The target is a bacterial DUF503 domain-containing protein, possibly a single domain of it: MPAHCGVMTIELRFPEAQTLKDKRQVLHSLLDRLAARFNLSVAETDGNDLHQRAAIALACVANSPEHCREVLDKALALVESEPRAMVLSVEKEVG

The starting binder is a nanobody: QVKLQQSGGGLVQPGGSLRLSCAASESTFSIYPAGWYRQAPGNQRELVATISVTDSTNYADSVKGRFTISRDNAKNTVYLQMNNLEPGDTAVYYCNLVLRLRPGDYEDYWGQGTQVTVSS

Backbone model:
């Protein structure tokens, strides 16, 4: 009851990546910035072998669902500020 | 199948403006991620601008402040407003729309290309 969990899945394209190494430089930089800026668990969840695609998941725990949404919304804004990545879809669940 | 129809290119003098359009012929989606790319002779296709599913936009450094990507979801159309055009902007411009078939399953659609020529 006092703890709430928020999970967000973001699917990304890296339009200028020509190799897996190109994508991973951008993706790992993004994951590092998310982890450094926010109190979140972050992981790549799909697309590991695709040079222009990835899925990431972000999870937070907070004492209100509003706080979970707030953190996830700010994390999404950080992802959207990355010019080398394009957000294809966002799914968010807070409970 | 979604078909993309491009329009709006042509010949313009340096400093001029053009507006490119990319319309989907039919759509099962009202919002999809989109981008504009360009390819000059002898060069690789390069990214110009993107607009995400959340309307966040990004631009190549070479066009920032001069080009604007936008979207009219009611018309299933993506635009590229190109201002203060330079000879280096001469290229065939292609639009790209990304259709989500299901979570994790996406299909790219490409326009036929439109020539933009900037010369005095």
């Amino acid at each position: 009851m006092p703890a709430h969990c928020g999970v967000m899945t973001i699917e990304l394209r890296f339009p200028e990546a020509q190799t897996l190494k190109d994508k991973r430089q951008v993706l790992h930089s993004l994951l590092d910035r998310l982890a450094a800026r926010f109190n979140l668990s972050v992981a790549e969840t799909d697309g590991n072998d695709l040079h222009q695609r990835a899925a990431i998941a972000l999870a937070c725990v907070a004492n209100s669902p509003e706080h979970c949404r707030e953190v996830l919304d700010k994390a999404l804004a950080l992802v959207e500020s990355e010019p080398r990545a394009m957000v294809l879809s966002v799914e968010k669940e807070v409970g | 199948q979604v078909k993309l129809q491009q329009s709006g290119g042509g010949l313009v003098q340096p400093g001029g403006s053009l507006r490119l359009s990319c319309a989907a012929s039919e759509s099962t989606f009202s919002i999809y991620p989109a981008g504009w790319y360009r390819q000059a002779p002898g060069n690789q296709r390069e990214l110009v601008a993107t607009i995400s599913v959340t309307d966040s936009t990004n631009y190549a450094d070479s066009v920032k402040g001069r080009f604007t990507i936008s979207r009219d979801n009611a018309k299933n159309t993506v635009y590229l407003q190109m201002n203060n055009l330079e000879p280096g902007d001469t290229a065939v411009y292609y639009c790209n729309l990304v259709l989500r078939l299901r979570p994790g399953d996406y299909e790219d659609y490409w326009g036929q290309g439109t020539q933009v020529t900037v010369s005095s």

Residues are numbered sequentially along each chain, without an antibody numbering scheme. Every structure and binding outcome here is a prediction, and nothing has been measured.

The site lies largely on the target's strands. M86, V87 and L88 offer a hydrophobic patch, with S89 and the charged E11, R13, R53 and E91 nearby. At its margins are the helical E80 and loop residues such as P15, E16 and P83. The nanobody's CDR1 rests on M86 and L88, CDR2 reaches from E80 to L88, and CDR3 meets the charged group, while framework residue L47 lies against P15 and E16. Each trial is compared with the baseline, the best design so far, and mutations always refer to the binder.

The first trial is V53A+D105V, after which the predicted affinity for the target is higher. In CDR2, V53 forms a backbone-to-backbone hydrogen bond with the target's V87 and packs against V87 and L88. Alanine keeps the bond and the L88 contact. Position 105, in CDR3, has no lasting contact as either residue. The contacts do not explain the gain, and neither mutation can be credited alone. Both enter the baseline.

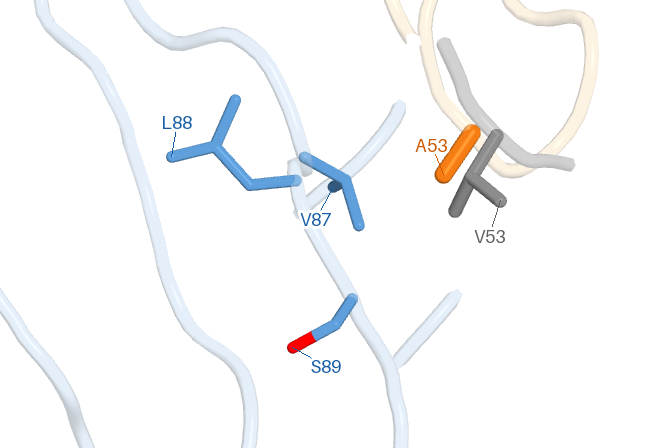
V53A beside the target's V87, L88 and S89, with the old side chain in gray, the new one in orange and target residues in blue. Only one of the repeated predictions is pictured each time, with dashes for its possible hydrogen bonds; the text counts only contacts that most of the models share.

If the binder undergoes N96D+Y106R, its complex is predicted to form far less readily. Both positions are in CDR3. N96 hydrogen-bonds to the target's R13, while Y106 hydrogen-bonds to E11 and S89 and packs against E11, R53 and L88. The variant has no reliable pose, so its new contacts are unknown. Losing the tyrosine is a plausible cause, although N96D may contribute.

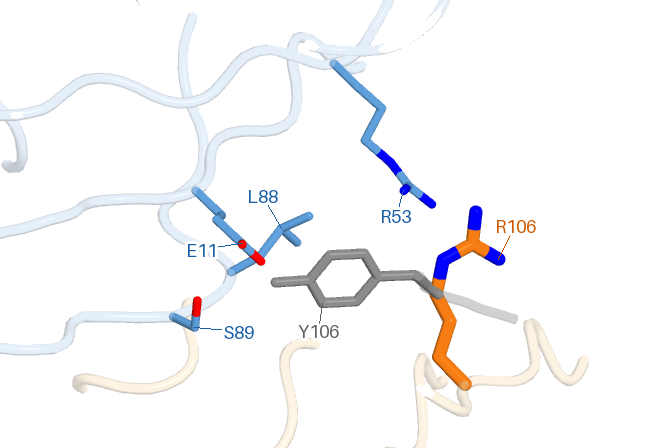
Y106R, laid onto the earlier design's pose, with the target's E11, R53, L88 and S89.

N58K, applied to the baseline, yields a binder of about equivalent predicted strength. In CDR2, the asparagine only packs against the target's P83. Lysine keeps that contact and hydrogen-bonds to the backbone of E80, E82 and A85, whose carbonyl oxygens suit its positive tip. Meanwhile, the binder's S56 loses its bond to the E80 backbone. This exchange may explain the lack of gain, and the mutation is not kept.

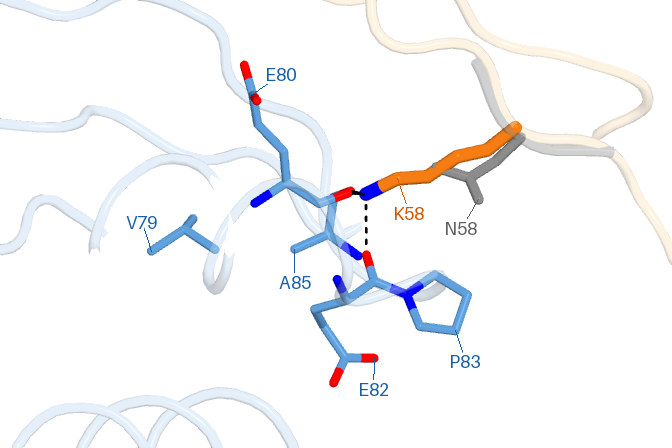
N58K with the target's V79, E80, E82, P83 and A85.

Y106K yields a binder predicted to grip the target far less firmly than the baseline, and no dependable pose emerges. This time the tyrosine is changed alone, so the loss belongs to position 106. A positive charge might seem attractive beside the target's E11, but R53 is close too. Lysine probably cannot replace a flat ring that covers L88 while placing a hydroxyl for hydrogen bonding.

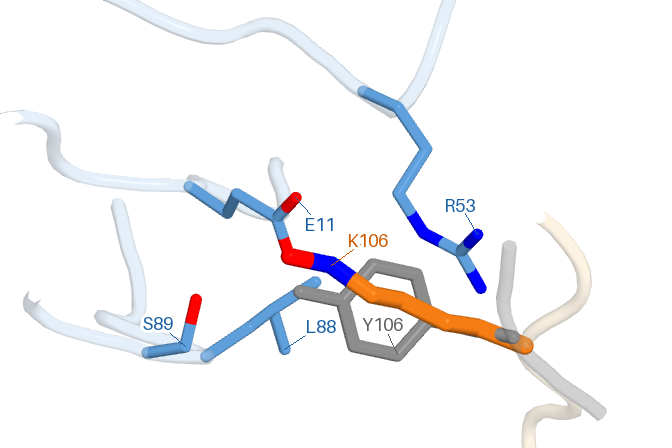
Y106K with the target's E11, R53, L88 and S89.

Relative to the baseline, P33E greatly weakens the predicted association. This CDR1 proline sits against the target's M86 and L88, and the variant cannot be placed with confidence. Pressing a carboxylate onto hydrophobic side chains would strip it of water without supplying a partner. The loop may also miss the rigidity of proline.

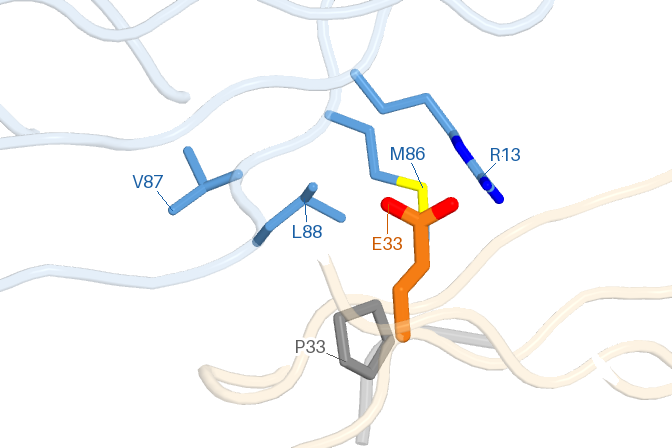
P33E, laid onto the earlier design's pose, with the target's R13, M86, V87 and L88.

What A34M+D108Y does to predicted binding is reduce it sharply. A34 in CDR1 only grazes the target's M86, whereas D108 in CDR3 forms a salt bridge with R13. The variant's pose is uncertain. Tyrosine removes the charge that pairs with the arginine, and methionine may crowd its surroundings, but this trial cannot separate the two effects.

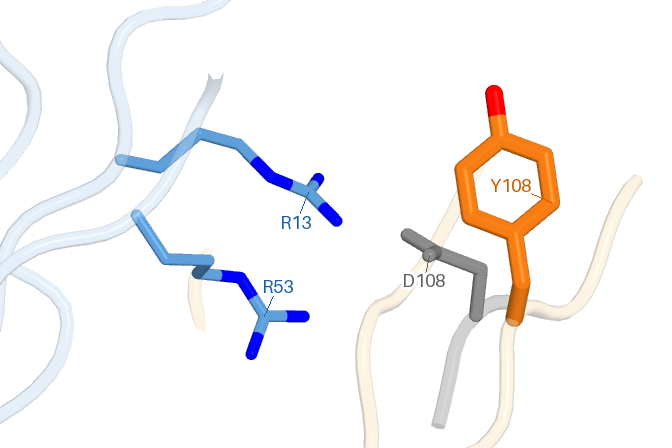
D108Y, laid onto the earlier design's pose, with the target's R13 and R53.

After N58K+V98I, the predicted affinity is higher. K58 again bonds to the backbone of the target's E80, E82 and A85, and the binder's S56 again loses its bond. In CDR3, V98 only brushes the target's R13 and L88, but the slightly larger isoleucine packs against R13, M86 and L88. Because N58K alone changes little, better filling at 98 is the likely source of the gain, though the two may cooperate. Both join the baseline.

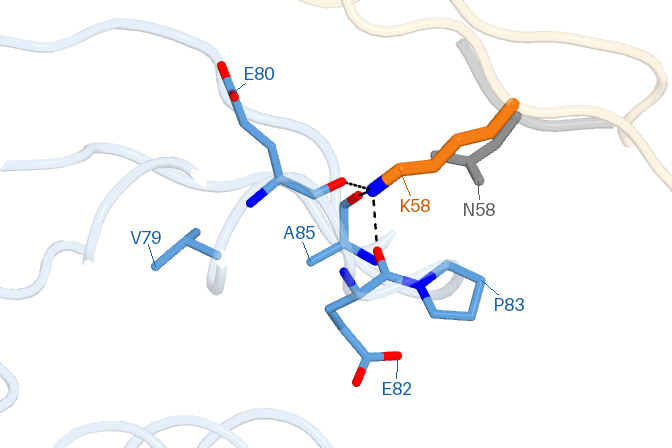
N58K with the target's V79, E80, E82, P83 and A85.

With G104R+D108G, the complex is expected to form far less readily. In the baseline's CDR3, the backbone of G104 hydrogen-bonds to the target's E11, and D108 now forms salt bridges with both R13 and R53. No convincing pose is found for the variant. It removes an acid and adds a base near these arginines, and it moves a flexible glycine within the loop. Either mutation could be responsible.

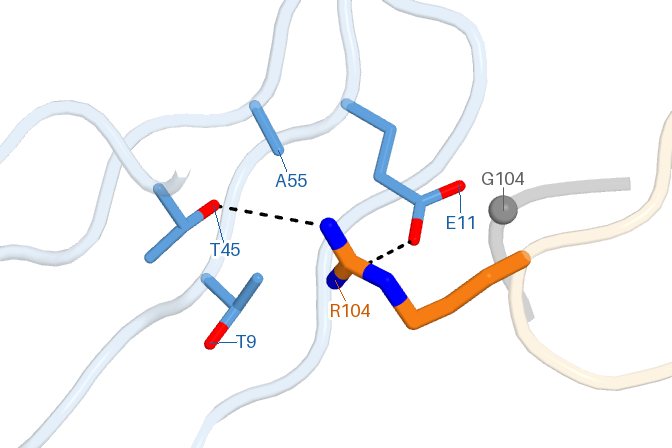
G104R with the target's T9, E11, T45 and A55.

I51L+G104E yields a binder whose predicted strength roughly matches the baseline. Position 51, in CDR2, only skims the target's M86 as either residue. E104 keeps the backbone bond to E11 and adds packing against E11 and A55, but it also brings its negative charge close to that of E11. Packing and repulsion may cancel. Glycine is evidently not essential at 104 in this setting, although neither mutation is kept.

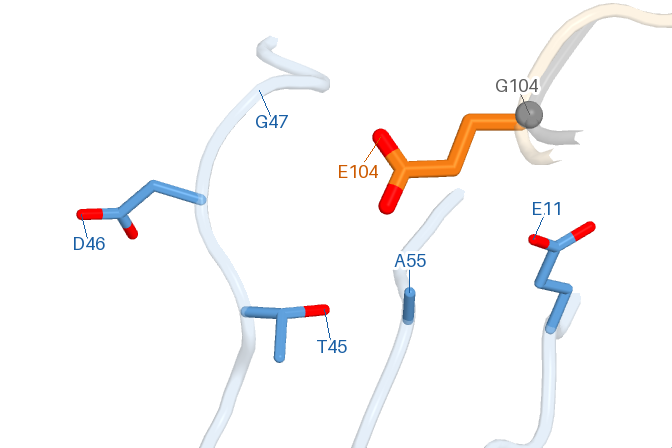
G104E with the target's E11, T45, D46, G47 and A55.

K58S yields a binder predicted to grip the target about as firmly as the baseline. The lysine's backbone partners, E80, E82 and A85, give way to a hydrogen bond from serine to the backbone of P83, and the binder's S56 recovers its bond to E80. This edge of the site seems to accept alternative polar arrangements. K58 stays.

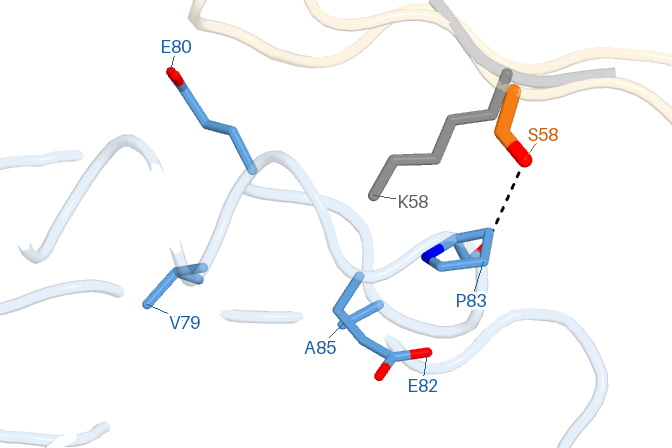
K58S with the target's V79, E80, E82, P83 and A85.

Relative to the baseline, A53V leaves the predicted association essentially unaltered. The restored valine keeps the backbone bond to the target's V87 and extends the packing from L88 to V87 and S89, with no evident benefit. Either small side chain appears adequate. This hints that D105V mattered in the first trial, although the background has changed since then. A53 remains.

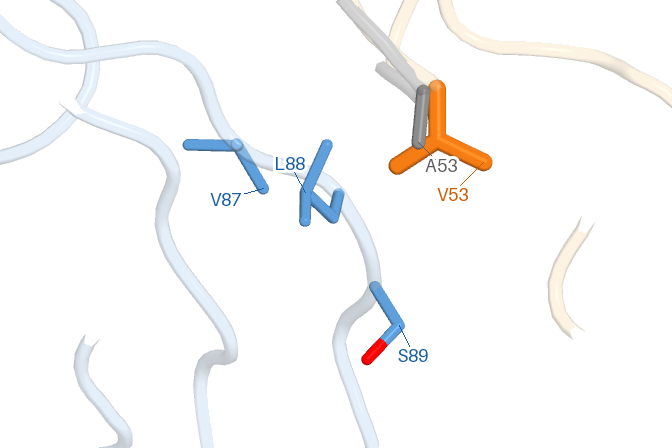
A53V with the target's V87, L88 and S89.

G104P+D108E reduces predicted binding by a large margin. Proline has no backbone NH to donate, and position 104 loses its bond to the target's E11. E108 keeps the salt bridge to R13 but not the one to R53. Elsewhere in CDR3, I98 leaves M86, and R100 loses both its salt bridge to E11 and its packing on S89. These scattered losses suggest a displaced loop, plausibly caused by the proline, though the longer acid may share the blame.

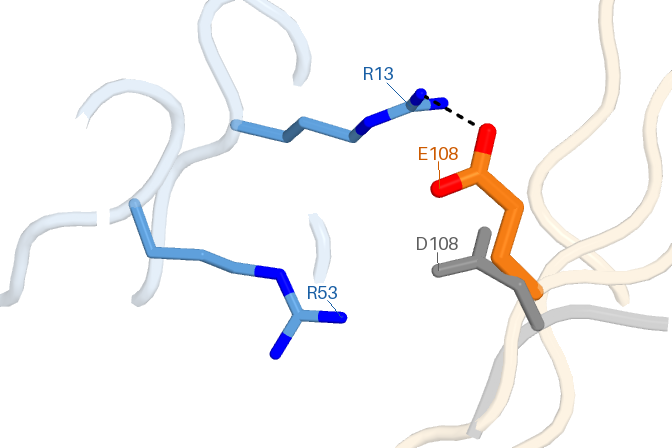
D108E with the target's R13 and R53.

After D108I, the predicted affinity is lower. The salt bridges to the target's R13 and R53 disappear, and isoleucine makes only glancing contact with R13. The binder's L47 also comes away from P15, and I98 from M86. This single mutation supports the value of an acid at 108, which may help seat other parts of the interface. The drop is smaller than in the paired trials involving 108, so their other mutations may have added to the damage.

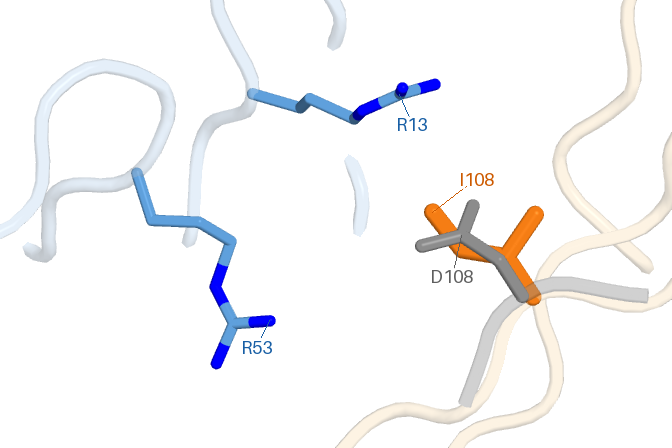
D108I with the target's R13 and R53.

If the binder undergoes P33E+P103A, the complex is predicted to form much less readily, and its pose is unresolved. In this baseline, P33 rests on the target's L88, while P103 in CDR3 lies at the fringe of E11 and E91. P33E has already caused a large loss alone, so the result says little about P103A except that it offers no rescue.

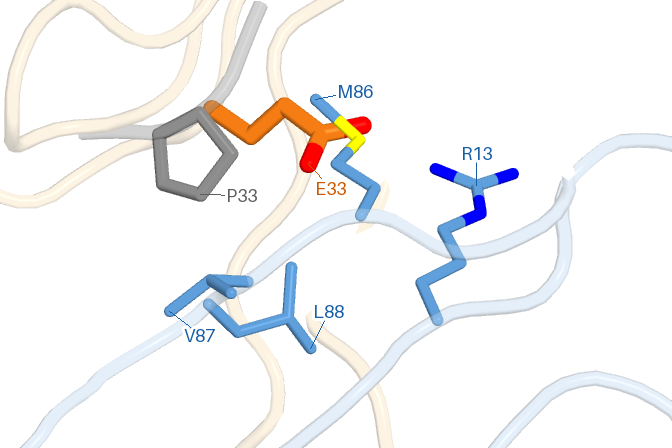
P33E, laid onto the earlier design's pose, with the target's R13, M86, V87 and L88.

S56V, applied to the baseline, yields a tighter predicted binder. Both serine and valine at this CDR2 position pack against the target's E80, so the contacts alone do not explain the gain. Recall, though, that the serine has no hydrogen bond to E80 when K58 is present. Valine may simply fit the nonpolar stem of the glutamate better than an idle hydroxyl does. S56V enters the baseline.

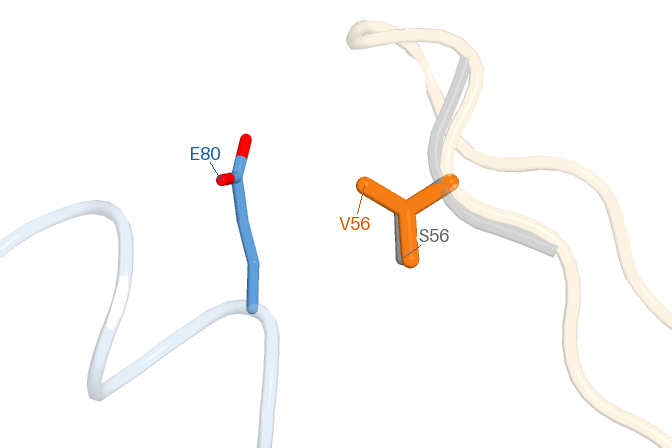
S56V with the target's E80.

K58G+G104E yields a binder predicted to grip the target far less firmly, with no trustworthy pose. Glycine removes the side chain that bonds to the target's E80, E82 and A85 and packs on P83. The backbone of G104 here bonds to both E11 and R53. Since G104E was tolerated alongside I51L, suspicion falls on K58G, especially as V56 cannot supply a substitute side-chain hydrogen bond. That earlier tolerance may not carry over, however.

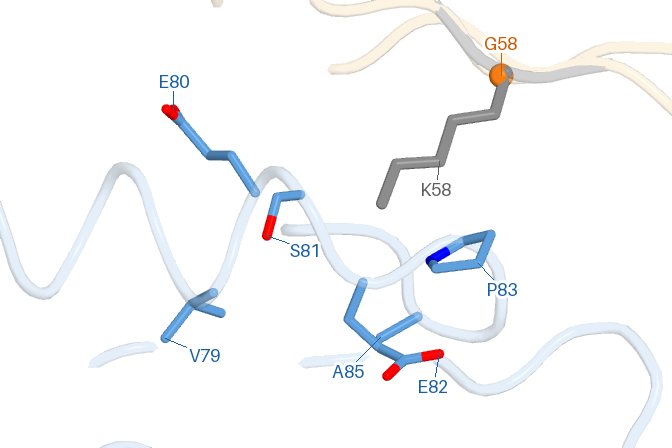
K58G, laid onto the earlier design's pose, with the target's V79, E80, S81, E82, P83 and A85.

Relative to the baseline, I51N+P103G greatly weakens the predicted association. Position 51 still only grazes the target's M86, and position 103 loses its faint contact with E11 and E91. The binder's Y37 gains packing on P15, but R100 loses its links to E11 and S89, and G104 loses its bond to E11. Glycine may loosen CDR3, or asparagine may disturb the nanobody's own hydrophobic packing. Residues that hardly meet the target can still position those that do.

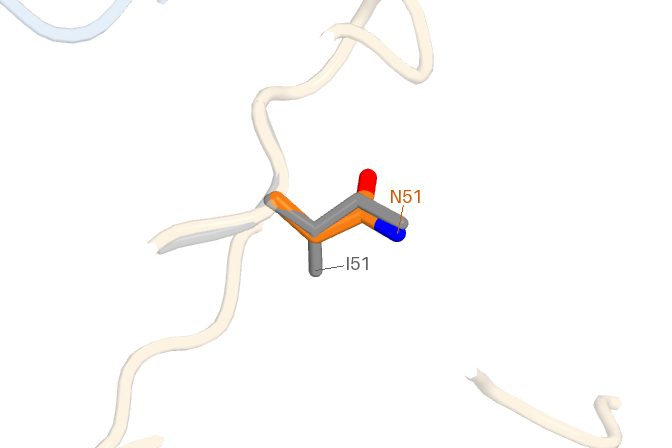
I51N, with no target residue near enough to be drawn.

The effect of K58Y+Y106Q on predicted binding is a steep reduction, and the variant has no well-defined pose. The mutations remove the lysine that bonds to the target's backbone around E80 and the ring that lies against E11, R53 and L88. Glutamine can hydrogen-bond but offers no aromatic face. The loss would fit the earlier results at 106, though a bulky tyrosine at 58 may also be costly.

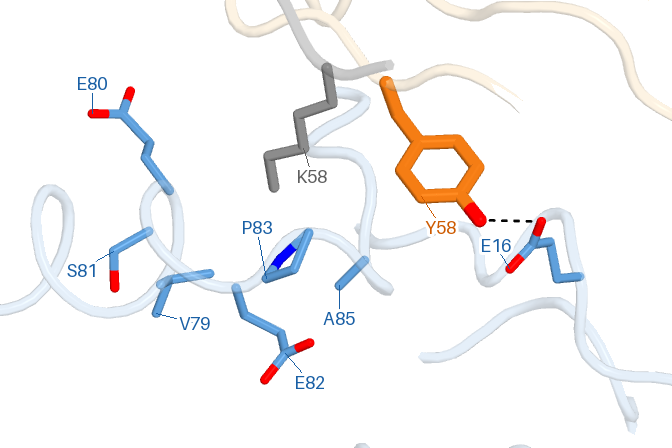
K58Y with the target's E16, V79, E80, S81, E82, P83 and A85.

The best design overall carries V53A+S56V+N58K+V98I+D105V. It has a confidently modelled interface and is predicted to bind far better than the starting nanobody: QVKLQQSGGGLVQPGGSLRLSCAASESTFSIYPAGWYRQAPGNQRELVATISATDVTKYADSVKGRFTISRDNAKNTVYLQMNNLEPGDTAVYYCNLILRLRPGVYEDYWGQGTQVTVSS

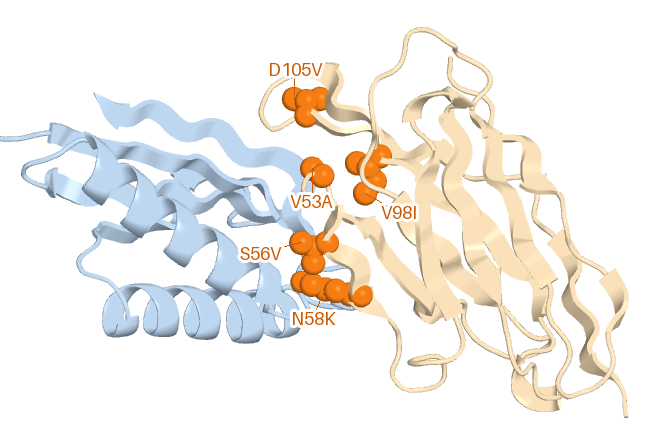
The whole final complex, with the target in pale blue, the binder in pale orange and the side chains that differ from the start as orange spheres.

For this target, the predictions favor nonpolar cover over M86 and L88, supplied by the binder's P33 and I98, with T50 alongside. In CDR2 they favor a small residue at 53, alanine or valine, whose backbone pairs with the target's V87. Near the target's E80, the preferred design has a hydrogen bond from T54, valine at 56 and lysine at 58, although asparagine and serine do about as well at 58 when 56 is serine.

On the charged side, the predictions favor tyrosine at 106, aspartate at 108 facing the target's R13, and a CDR3 shape that holds R100 against E11 and E91 and the backbone of 104 against E11. They argue against an acid at 33, replacing the ring at 106 with a flexible polar side chain, and removing the charge at 108. Adding or removing glycine or proline at 58, 103 and 104 also calls for caution, though that evidence comes only from paired mutations.